The binder covered a largely helical patch on a NifU C-terminal domain-containing protein of the NIF FeS cluster assembly system, from the Bacteroidota/Chlorobiota group. There a tyrosine and an aspartate lay beside nonpolar side chains. All structures described here, and all gains, losses and neutral effects, were computed rather than measured.

Target sequence: MSENVSMTAAKDPGLRVQVEAALDTLRPYLEADGGSVRLVEITEEMVVELELLGACETCPMSSMTLRAGIEQAVKRSVPQINRVEAVNV

Starting antibody Fv: VH: EVQLVQSGAEVKKPGSSVKVSCKASGGTYTVIIDSWVRQAPGQGLEWMGGIISPLEFINYAQKFQGRVTITADESTSTAYMELSSLRSEDTAVYYCARLFRQGDVTQYSWGQGTLVTVSS VL: NFMLTQPHSVSESPGKTVTISCTRSSGSIGSHYVYWYQQRPGSAPTTVIYRNDERPSGVPDRFSGSIDSSSNSASLTISGLKTEDEADYYCQSGVPFLTPPVFGGGTKLTVL

Co-folded model of the target and the binder:
Amino acid sequence: MSENVSMTAAKDPGLRVQVEAALDTLRPYLEADGGSVRLVEITEEMVVELELLGACETCPMSSMTLRAGIEQAVKRSVPQINRVEAVNV
Amino acid sequence: EVQLVQSGAEVKKPGSSVKVSCKASGGTYTVIIDSWVRQAPGQGLEWMGGIISPLEFINYAQKFQGRVTITADESTSTAYMELSSLRSEDTAVYYCARLFRQGDVTQYSWGQGTLVTVSS
Amino acid sequence: NFMLTQPHSVSESPGKTVTISCTRSSGSIGSHYVYWYQQRPGSAPTTVIYRNDERPSGVPDRFSGSIDSSSNSASLTISGLKTEDEADYYCQSGVPFLTPPVFGGGTKLTVL
Repeated sequence: MSENVSMTAAKDPGLRVQVEAALDTLRPYLEADGGSVRLVEITEEMVVELELLGACETCPMSSMTLRAGIEQAVKRSVPQINRVEAVNV
Repeated sequence: EVQLVQSGAEVKKPGSSVKVSCKASGGTYTVIIDSWVRQAPGQGLEWMGGIISPLEFINYAQKFQGRVTITADESTSTAYMELSSLRSEDTAVYYCARLFRQGDVTQYSWGQGTLVTVSS
Repeated sequence: NFMLTQPHSVSESPGKTVTISCTRSSGSIGSHYVYWYQQRPGSAPTTVIYRNDERPSGVPDRFSGSIDSSSNSASLTISGLKTEDEADYYCQSGVPFLTPPVFGGGTKLTVL
């Protein structure tokens, strides 16, 4: 058992598949402006850690509207998820 | 193939409101964004705001904050734009510009425009 | 917030090539896709370029789009100019989801 809370939590391949499917439903909206996301990992606390790519990197995440919108969509499809975070902003 | 049909021209008095509709029909596309753009006589295109209904996301241009309301009814494929406290400088053609996805193509389709004339 | 600056007008003879610039005032032009619209008098705009350099079905291949990071600009190039190309052309960058969209001021193309 690892003591580090930053350990990759999701050993469950089914969970990653479900989160990726949820992200796939969002990608058309992100790609409309040249943005994208990459799933980095899902923590043991059920936090989805994303890397924001392209136009999403320069998005004003200070309003948290983008992150909140992604989070709502993911939680709708995968209710076990607690929140979504961007690790590169 | 997908057609955007807007409501008819309107003549309004200063201080009143106008609500313009934009119905999509014949669609095999996915609607991504519902945007509204206006064009005053002899002027360029001016973005007013837009919504992304699946994300419950609304964004209004700062110039129109407090005067514009954009909504959509997904069951009827109709978007609406309401502009209140009208003035003569609001005289313009109002366009719905809806961002559609078909396969890998993502592009705006434009309604025919709705002339709103604000005069005393 | 940023602005997109276009020349107010350009003119060129039939059969020649014209390039219309769209310069971004702050931040990188490459941060967001650029779209180009053609608007003939009395008509709604139509898309001639999407995602920087891609053409919708039905748009002739003499229309092309490009991005130049060194000048921080996008360009619409129309080769083999025809009189029917006489129109106003607008660039646009940004989509409401990520950033407020910005339109260029428009360029009136005259084919002489």

Numbering is sequential along each chain. Binder residues are marked VH or VL, and unmarked residues belong to the target. Initially, VH I32, VH I52 and VH P54 gathered around Y29, while VL CDR1 and CDR3 met D33. Each step altered the parent sequence, meaning the best design so far.

## Step 1: VH 52 and VL 33

Changing I to V at VH position 52 and Y to D at VL position 33 was predicted to be unfavorable for binding. VL Y33 had lain against A32, D33 and G34, with a backbone hydrogen bond to D33. The variant could not be placed reliably, so repulsion between the new aspartate and target D33 is only a plausible explanation. Both changes were dropped.

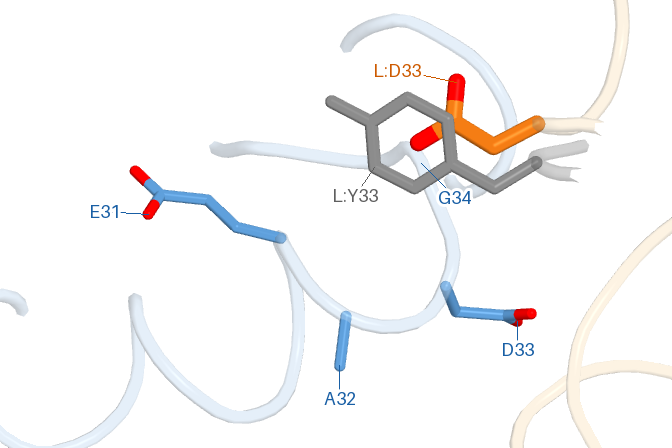
Y to D at VL position 33 near A32, D33 and G34, with the old side chain gray, the new one orange and target residues blue. Dashes in these pictures mark polar contacts in a single prediction; the discussion ignores those that don't recur across predictions.

## Step 2: VH 54 and VL 97

On this prediction, P to K at VH position 54 with F to A at VL position 97 made binding about the same. The lysine kept Y29 and reached L26, whereas the alanine gave up Y29, L30 and L66. Elsewhere, VL T99 gained a hydrogen bond to D33 and VL Y33 lost its own. Gains may have offset losses, and the parent sequence stayed.

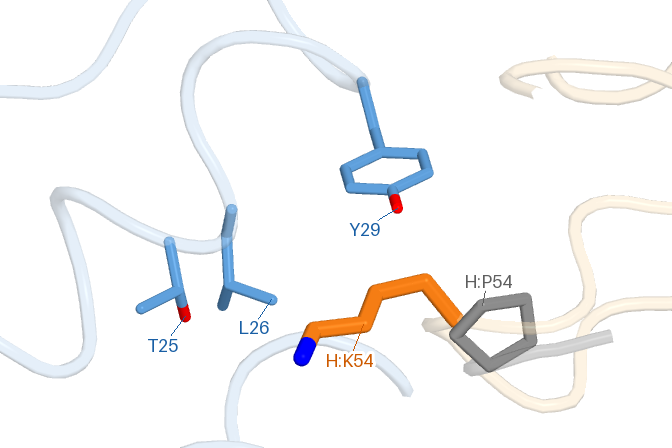
P to K at VH position 54, with L26 and Y29.

## Step 3: VH 32 and VH 55

With I to M at VH position 32 and L to E at VH position 55, predicted binding was preserved. The methionine touched P28 as well as Y29. The glutamate replaced a loosely engaged leucine and formed a salt bridge with R76, perhaps only repaying the cost of stripping water from the charges. Neither change was kept.

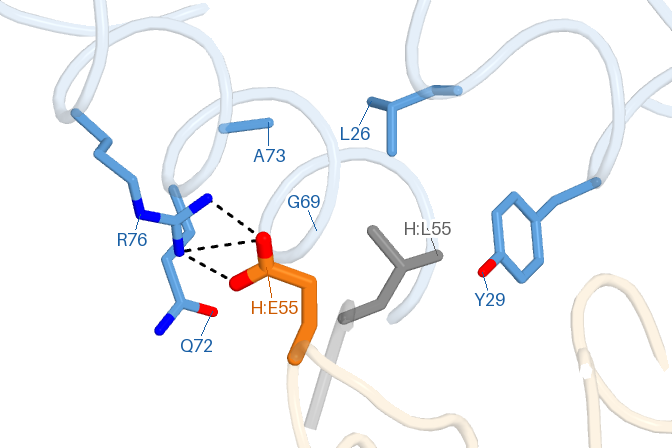
L to E at VH position 55, with L26, Y29 and R76.

## Step 4: VH 32 and VL 32

Our model estimated that I to L at VH position 32 with H to F at VL position 32 did not appreciably change binding. Leucine met Y29 as isoleucine had. Phenylalanine could not supply the histidine's hydrogen bond to D33 and rested on A55 and C59 instead, apparently an even trade. The parent sequence remained.

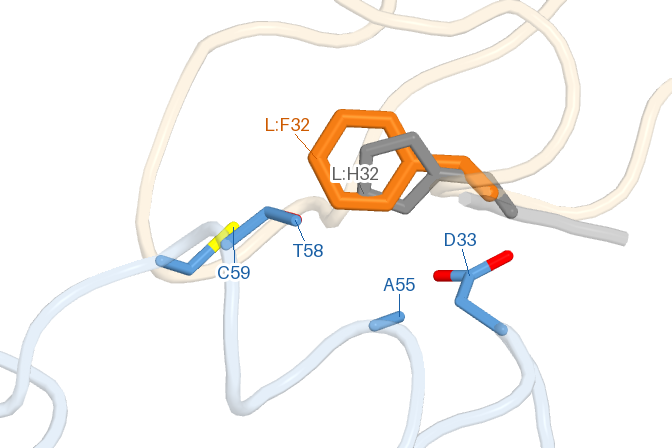
H to F at VL position 32, with D33, A55 and C59.

## Step 5: VH 52 and VL 97

The computed verdict on I to V at VH position 52 with F to M at VL position 97 was essentially unaffected binding. Valine still touched Y29, and methionine retained Y29 and L30 but not L66. Neither was adopted, although tolerance of the valine here suggested that the VL aspartate had caused the decline in step 1.

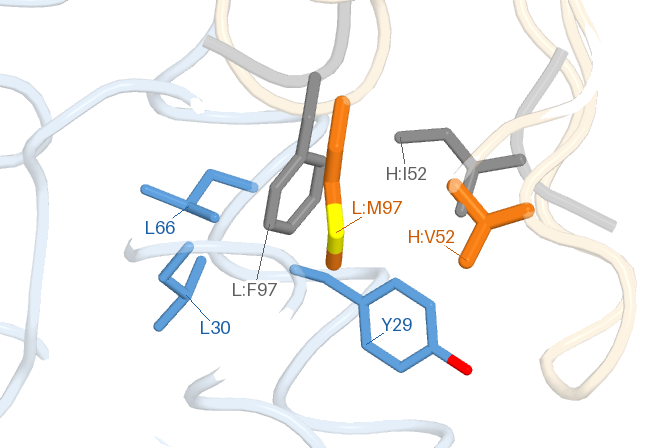
F to M at VL position 97 and I to V at VH position 52, with Y29, L30 and L66.

## Step 6: VL 96 and VL 97

Binding was modelled for P to G at VL position 96 and F to P at VL position 97, which together helped it. Glycine, which has the backbone NH that proline lacks, made a backbone hydrogen bond to D33, while VL H32 let go of that residue. The new proline only grazed D33, but VH L55 now reached L30 and I70, and VH F57 reached L66. Removing the bulky VL ring may have let VH settle onto this nonpolar surface. Both changes entered the parent sequence.

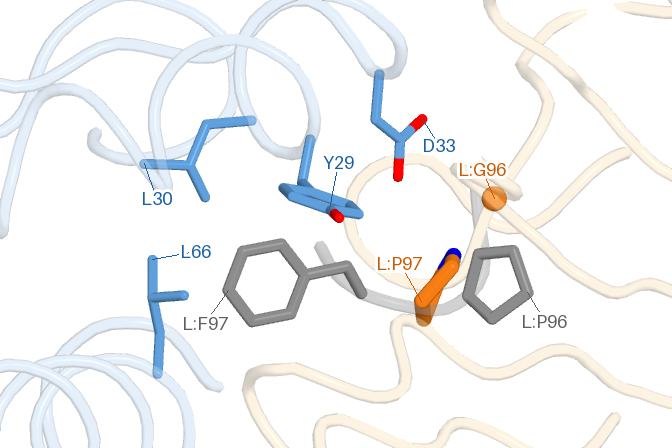
F to P at VL position 97 and P to G at VL position 96, with Y29, L30, D33 and L66.

## Step 7: VL 97 and VL 99

Changing P to N at VL position 97 and T to Y at VL position 99 was predicted to be highly unfavorable. Asparagine formed hydrogen bonds with Y29 and D33. Tyrosine bonded to the A55 backbone and touched C59 and S62, but the threonine's hydrogen bond to D33 disappeared. VH L55 also left L30, and VH F57 left L66. Those losses probably outweighed the new polar contacts, and the pair was discarded.

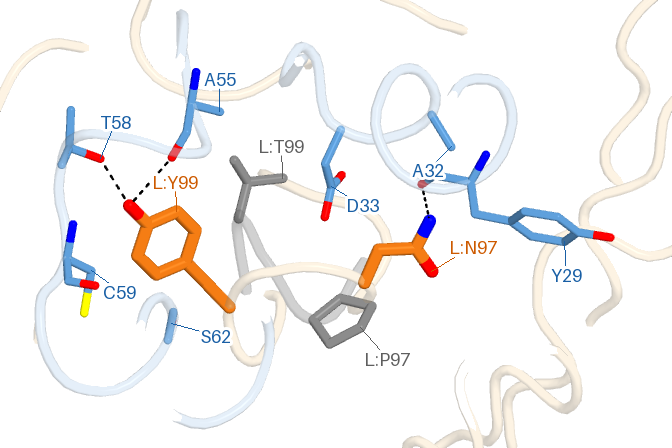
T to Y at VL position 99 and P to N at VL position 97, with Y29, D33, A55 and C59.

## Step 8: VL 96 and VL 97

On this prediction, G to L at VL position 96 with P to R at VL position 97 made binding much weaker. No dependable complex emerged to explain why. Larger residues may have crowded the loop where glycine had bonded to D33. The parent sequence stood.

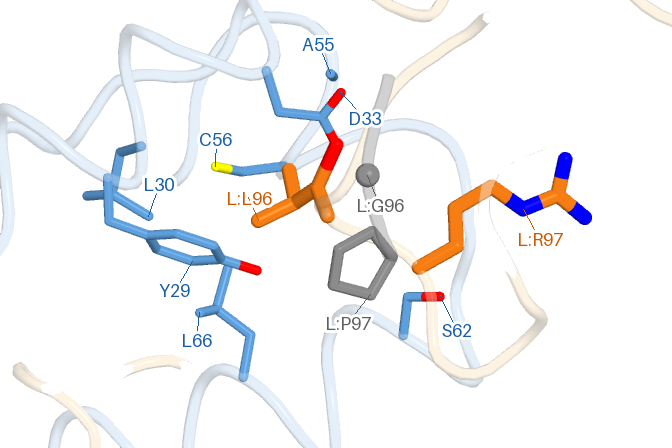
P to R at VL position 97 and G to L at VL position 96, with Y29, D33 and L66.

## Step 9: VH 55 and VL 98

With L to Q at VH position 55 and L to K at VL position 98, predicted binding was greatly diminished. VH L55 had covered L26, L30 and I70, and VL L98 had covered L30, D33, C56, C59 and L66. The variant's placement was uncertain, but burying polar groups there would probably be costly. Glutamate had been tolerated at VH 55 in step 3, before that position became closely packed. Neither change was retained.

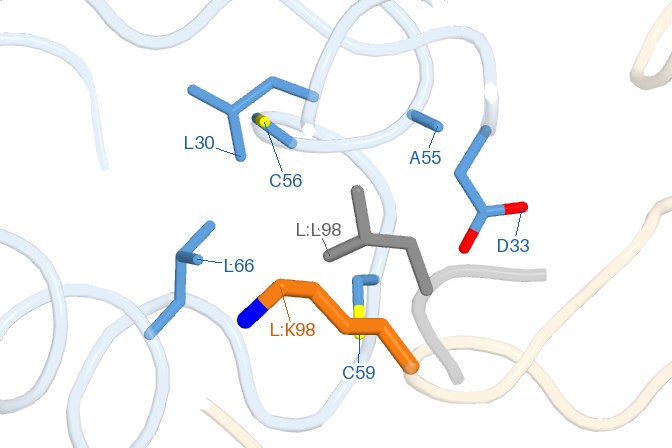
L to K at VL position 98, laid onto the earlier design's pose, with L30, D33, C59 and L66.

## Step 10: VH 54 and VL 98

Our model estimated that P to S at VH position 54 with L to W at VL position 98 diminished binding. Serine lost the proline's contact with Y29. The binder shifted, with tryptophan lying on L26, Y29, L66 and G69 and lacking the leucine's backbone bond to D33. VH L55 lost L30 and I70, possibly displaced by the large ring. The pair was set aside.

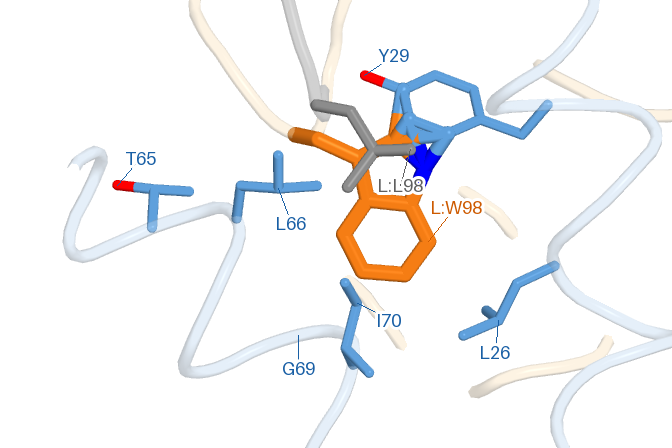
L to W at VL position 98, with the old binder laid onto the new pose near L26, Y29, L66 and G69.

## Step 11: VH 54 and VH 57

The computed result of P to K at VH position 54 with F to I at VH position 57 was improved binding. Lysine maintained the Y29 contact, and isoleucine kept L66 while exchanging T65 for M61. An aliphatic side chain may have fitted better there, but VH L55 lost I70 and VL L98 lost L66, so the contacts did not clearly explain the gain. Both changes were carried forward.

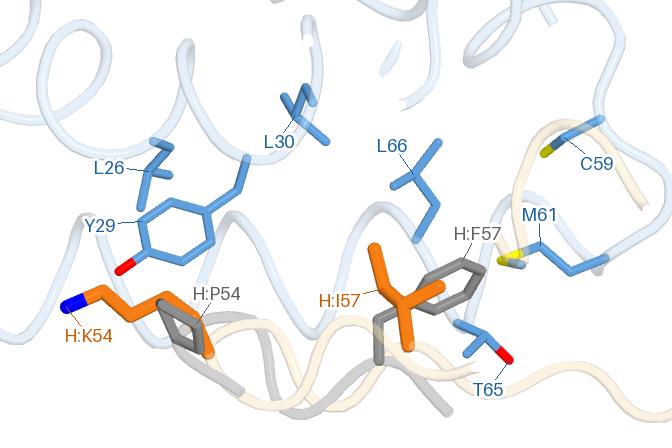
F to I at VH position 57 and P to K at VH position 54, with Y29, M61, T65 and L66.

## Step 12: VH 56 and VL 97

Binding was modelled for E to L at VH position 56 and P to H at VL position 97, which together hurt it. Either residue at VH 56 merely brushed Q72. Histidine pressed more closely on D33 than proline had, while VH I33 lost D33, VH T30 lost Y29 and VH L55 lost L30. Despite some gains elsewhere, the histidine may have disturbed how VH sat. The parent sequence was unchanged.

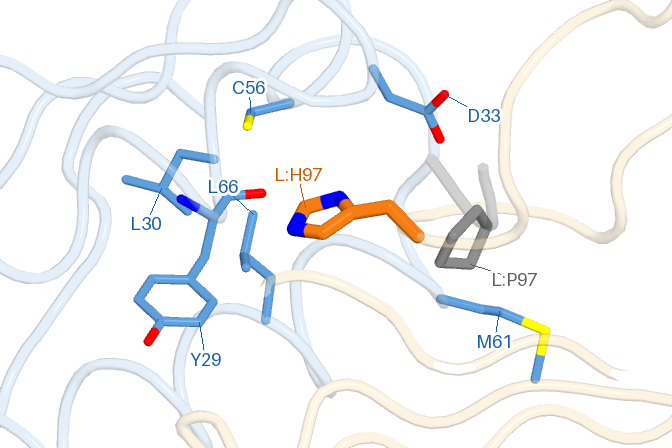
P to H at VL position 97, with L30, D33 and M61.

## Step 13: VH 32 and VH 57

Changing I to L at both VH position 32 and VH position 57 was predicted to be favorable. VH L32 extended from Y29 to P28 and A32, and VH L57 added T65 to M61 and L66. VH K54 gained L26, and VH L55 regained I70. Branching farther from the backbone seemed to suit this arrangement, although VH L32 had shown no such reach in the step 4 design. Both leucines joined the parent sequence.

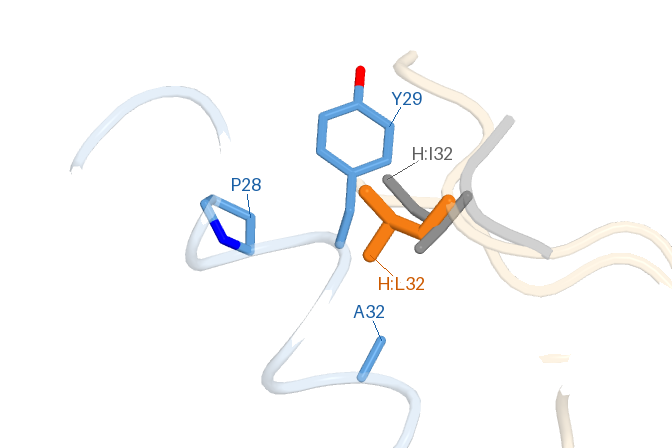
I to L at VH position 32, with P28, Y29 and A32.

## Step 14: VH 32 and VL 99

On this prediction, L to I at VH position 32 with T to V at VL position 99 made binding weaker. Isoleucine retreated to Y29 alone. Valine, similar in shape to threonine but without its hydroxyl, made only a backbone hydrogen bond to D33. Either loss could have mattered, and neither change was kept.

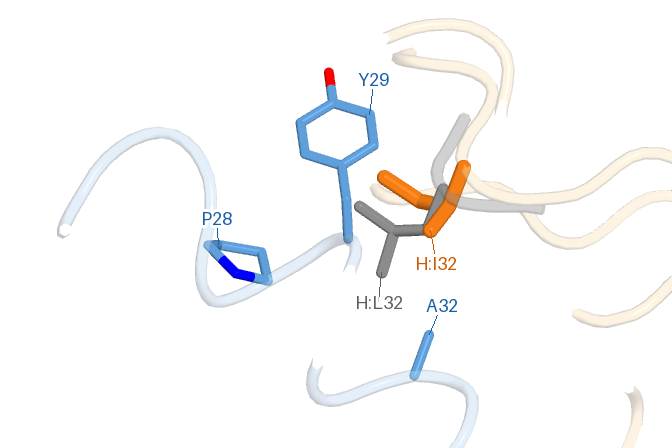
L to I at VH position 32, with P28, Y29 and A32.

## Step 15: VH 32 and VL 98

With L to R at VH position 32 and L to M at VL position 98, predicted binding was sharply reduced. Arginine only skimmed Y29, probably a poor match for the nonpolar patch that leucine had covered. Methionine kept L66 but moved from D33 and C59 to Y29 and L30, forfeiting the backbone bond to D33. Both changes were rejected.

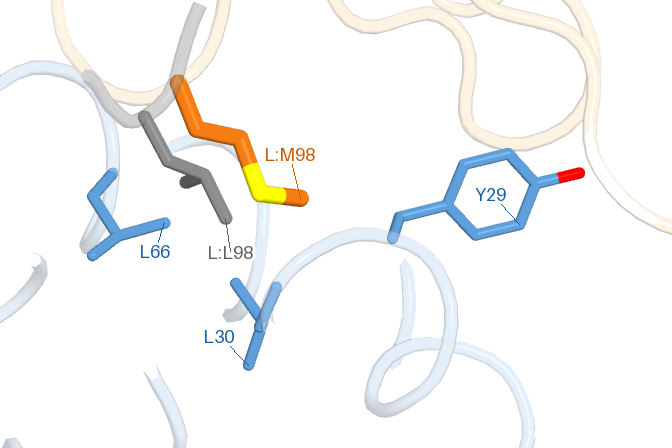
L to M at VL position 98, with the old binder laid onto the new pose near Y29, L30 and L66.

## The resulting design

The best design came from step 13. It carried VH L32, VH K54, VH L57, VL G96 and VL P97, had a confidently modelled interface, and was predicted to bind far better than the starting Fv.

Final sequence: VH: EVQLVQSGAEVKKPGSSVKVSCKASGGTYTVLIDSWVRQAPGQGLEWMGGIISKLELINYAQKFQGRVTITADESTSTAYMELSSLRSEDTAVYYCARLFRQGDVTQYSWGQGTLVTVSS VL: NFMLTQPHSVSESPGKTVTISCTRSSGSIGSHYVYWYQQRPGSAPTTVIYRNDERPSGVPDRFSGSIDSSSNSASLTISGLKTEDEADYYCQSGVGPLTPPVFGGGTKLTVL

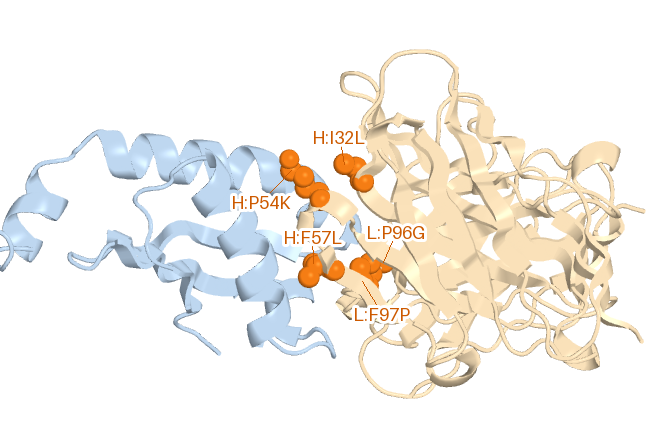
The whole final complex, with the target pale blue, the binder pale orange and side chains that differ from the start as orange spheres.

Because changes came in pairs, the preferences of single positions remain inferences. The predictions favored aliphatic packing from VH: leucine at VH 32 over P28, Y29 and A32, at VH 55 against L26, L30 and I70, and at VH 57 against M61, T65 and L66. VH I52 and VH K54 helped enclose Y29. Around D33, they favored hydrogen bonds from VL CDR3, through the backbone at VL G96 and VL L98 and the hydroxyl of VL T99, with a compact proline at VL 97.

The predictions disfavored designs with an acid at VL 33, arginine at VH 32, or polar replacements for the packed leucines at VH 55 and VL 98. Once the stretch from VL 96 to VL 99 had settled around D33, every variant that altered it was predicted to bind worse, even when it added contacts.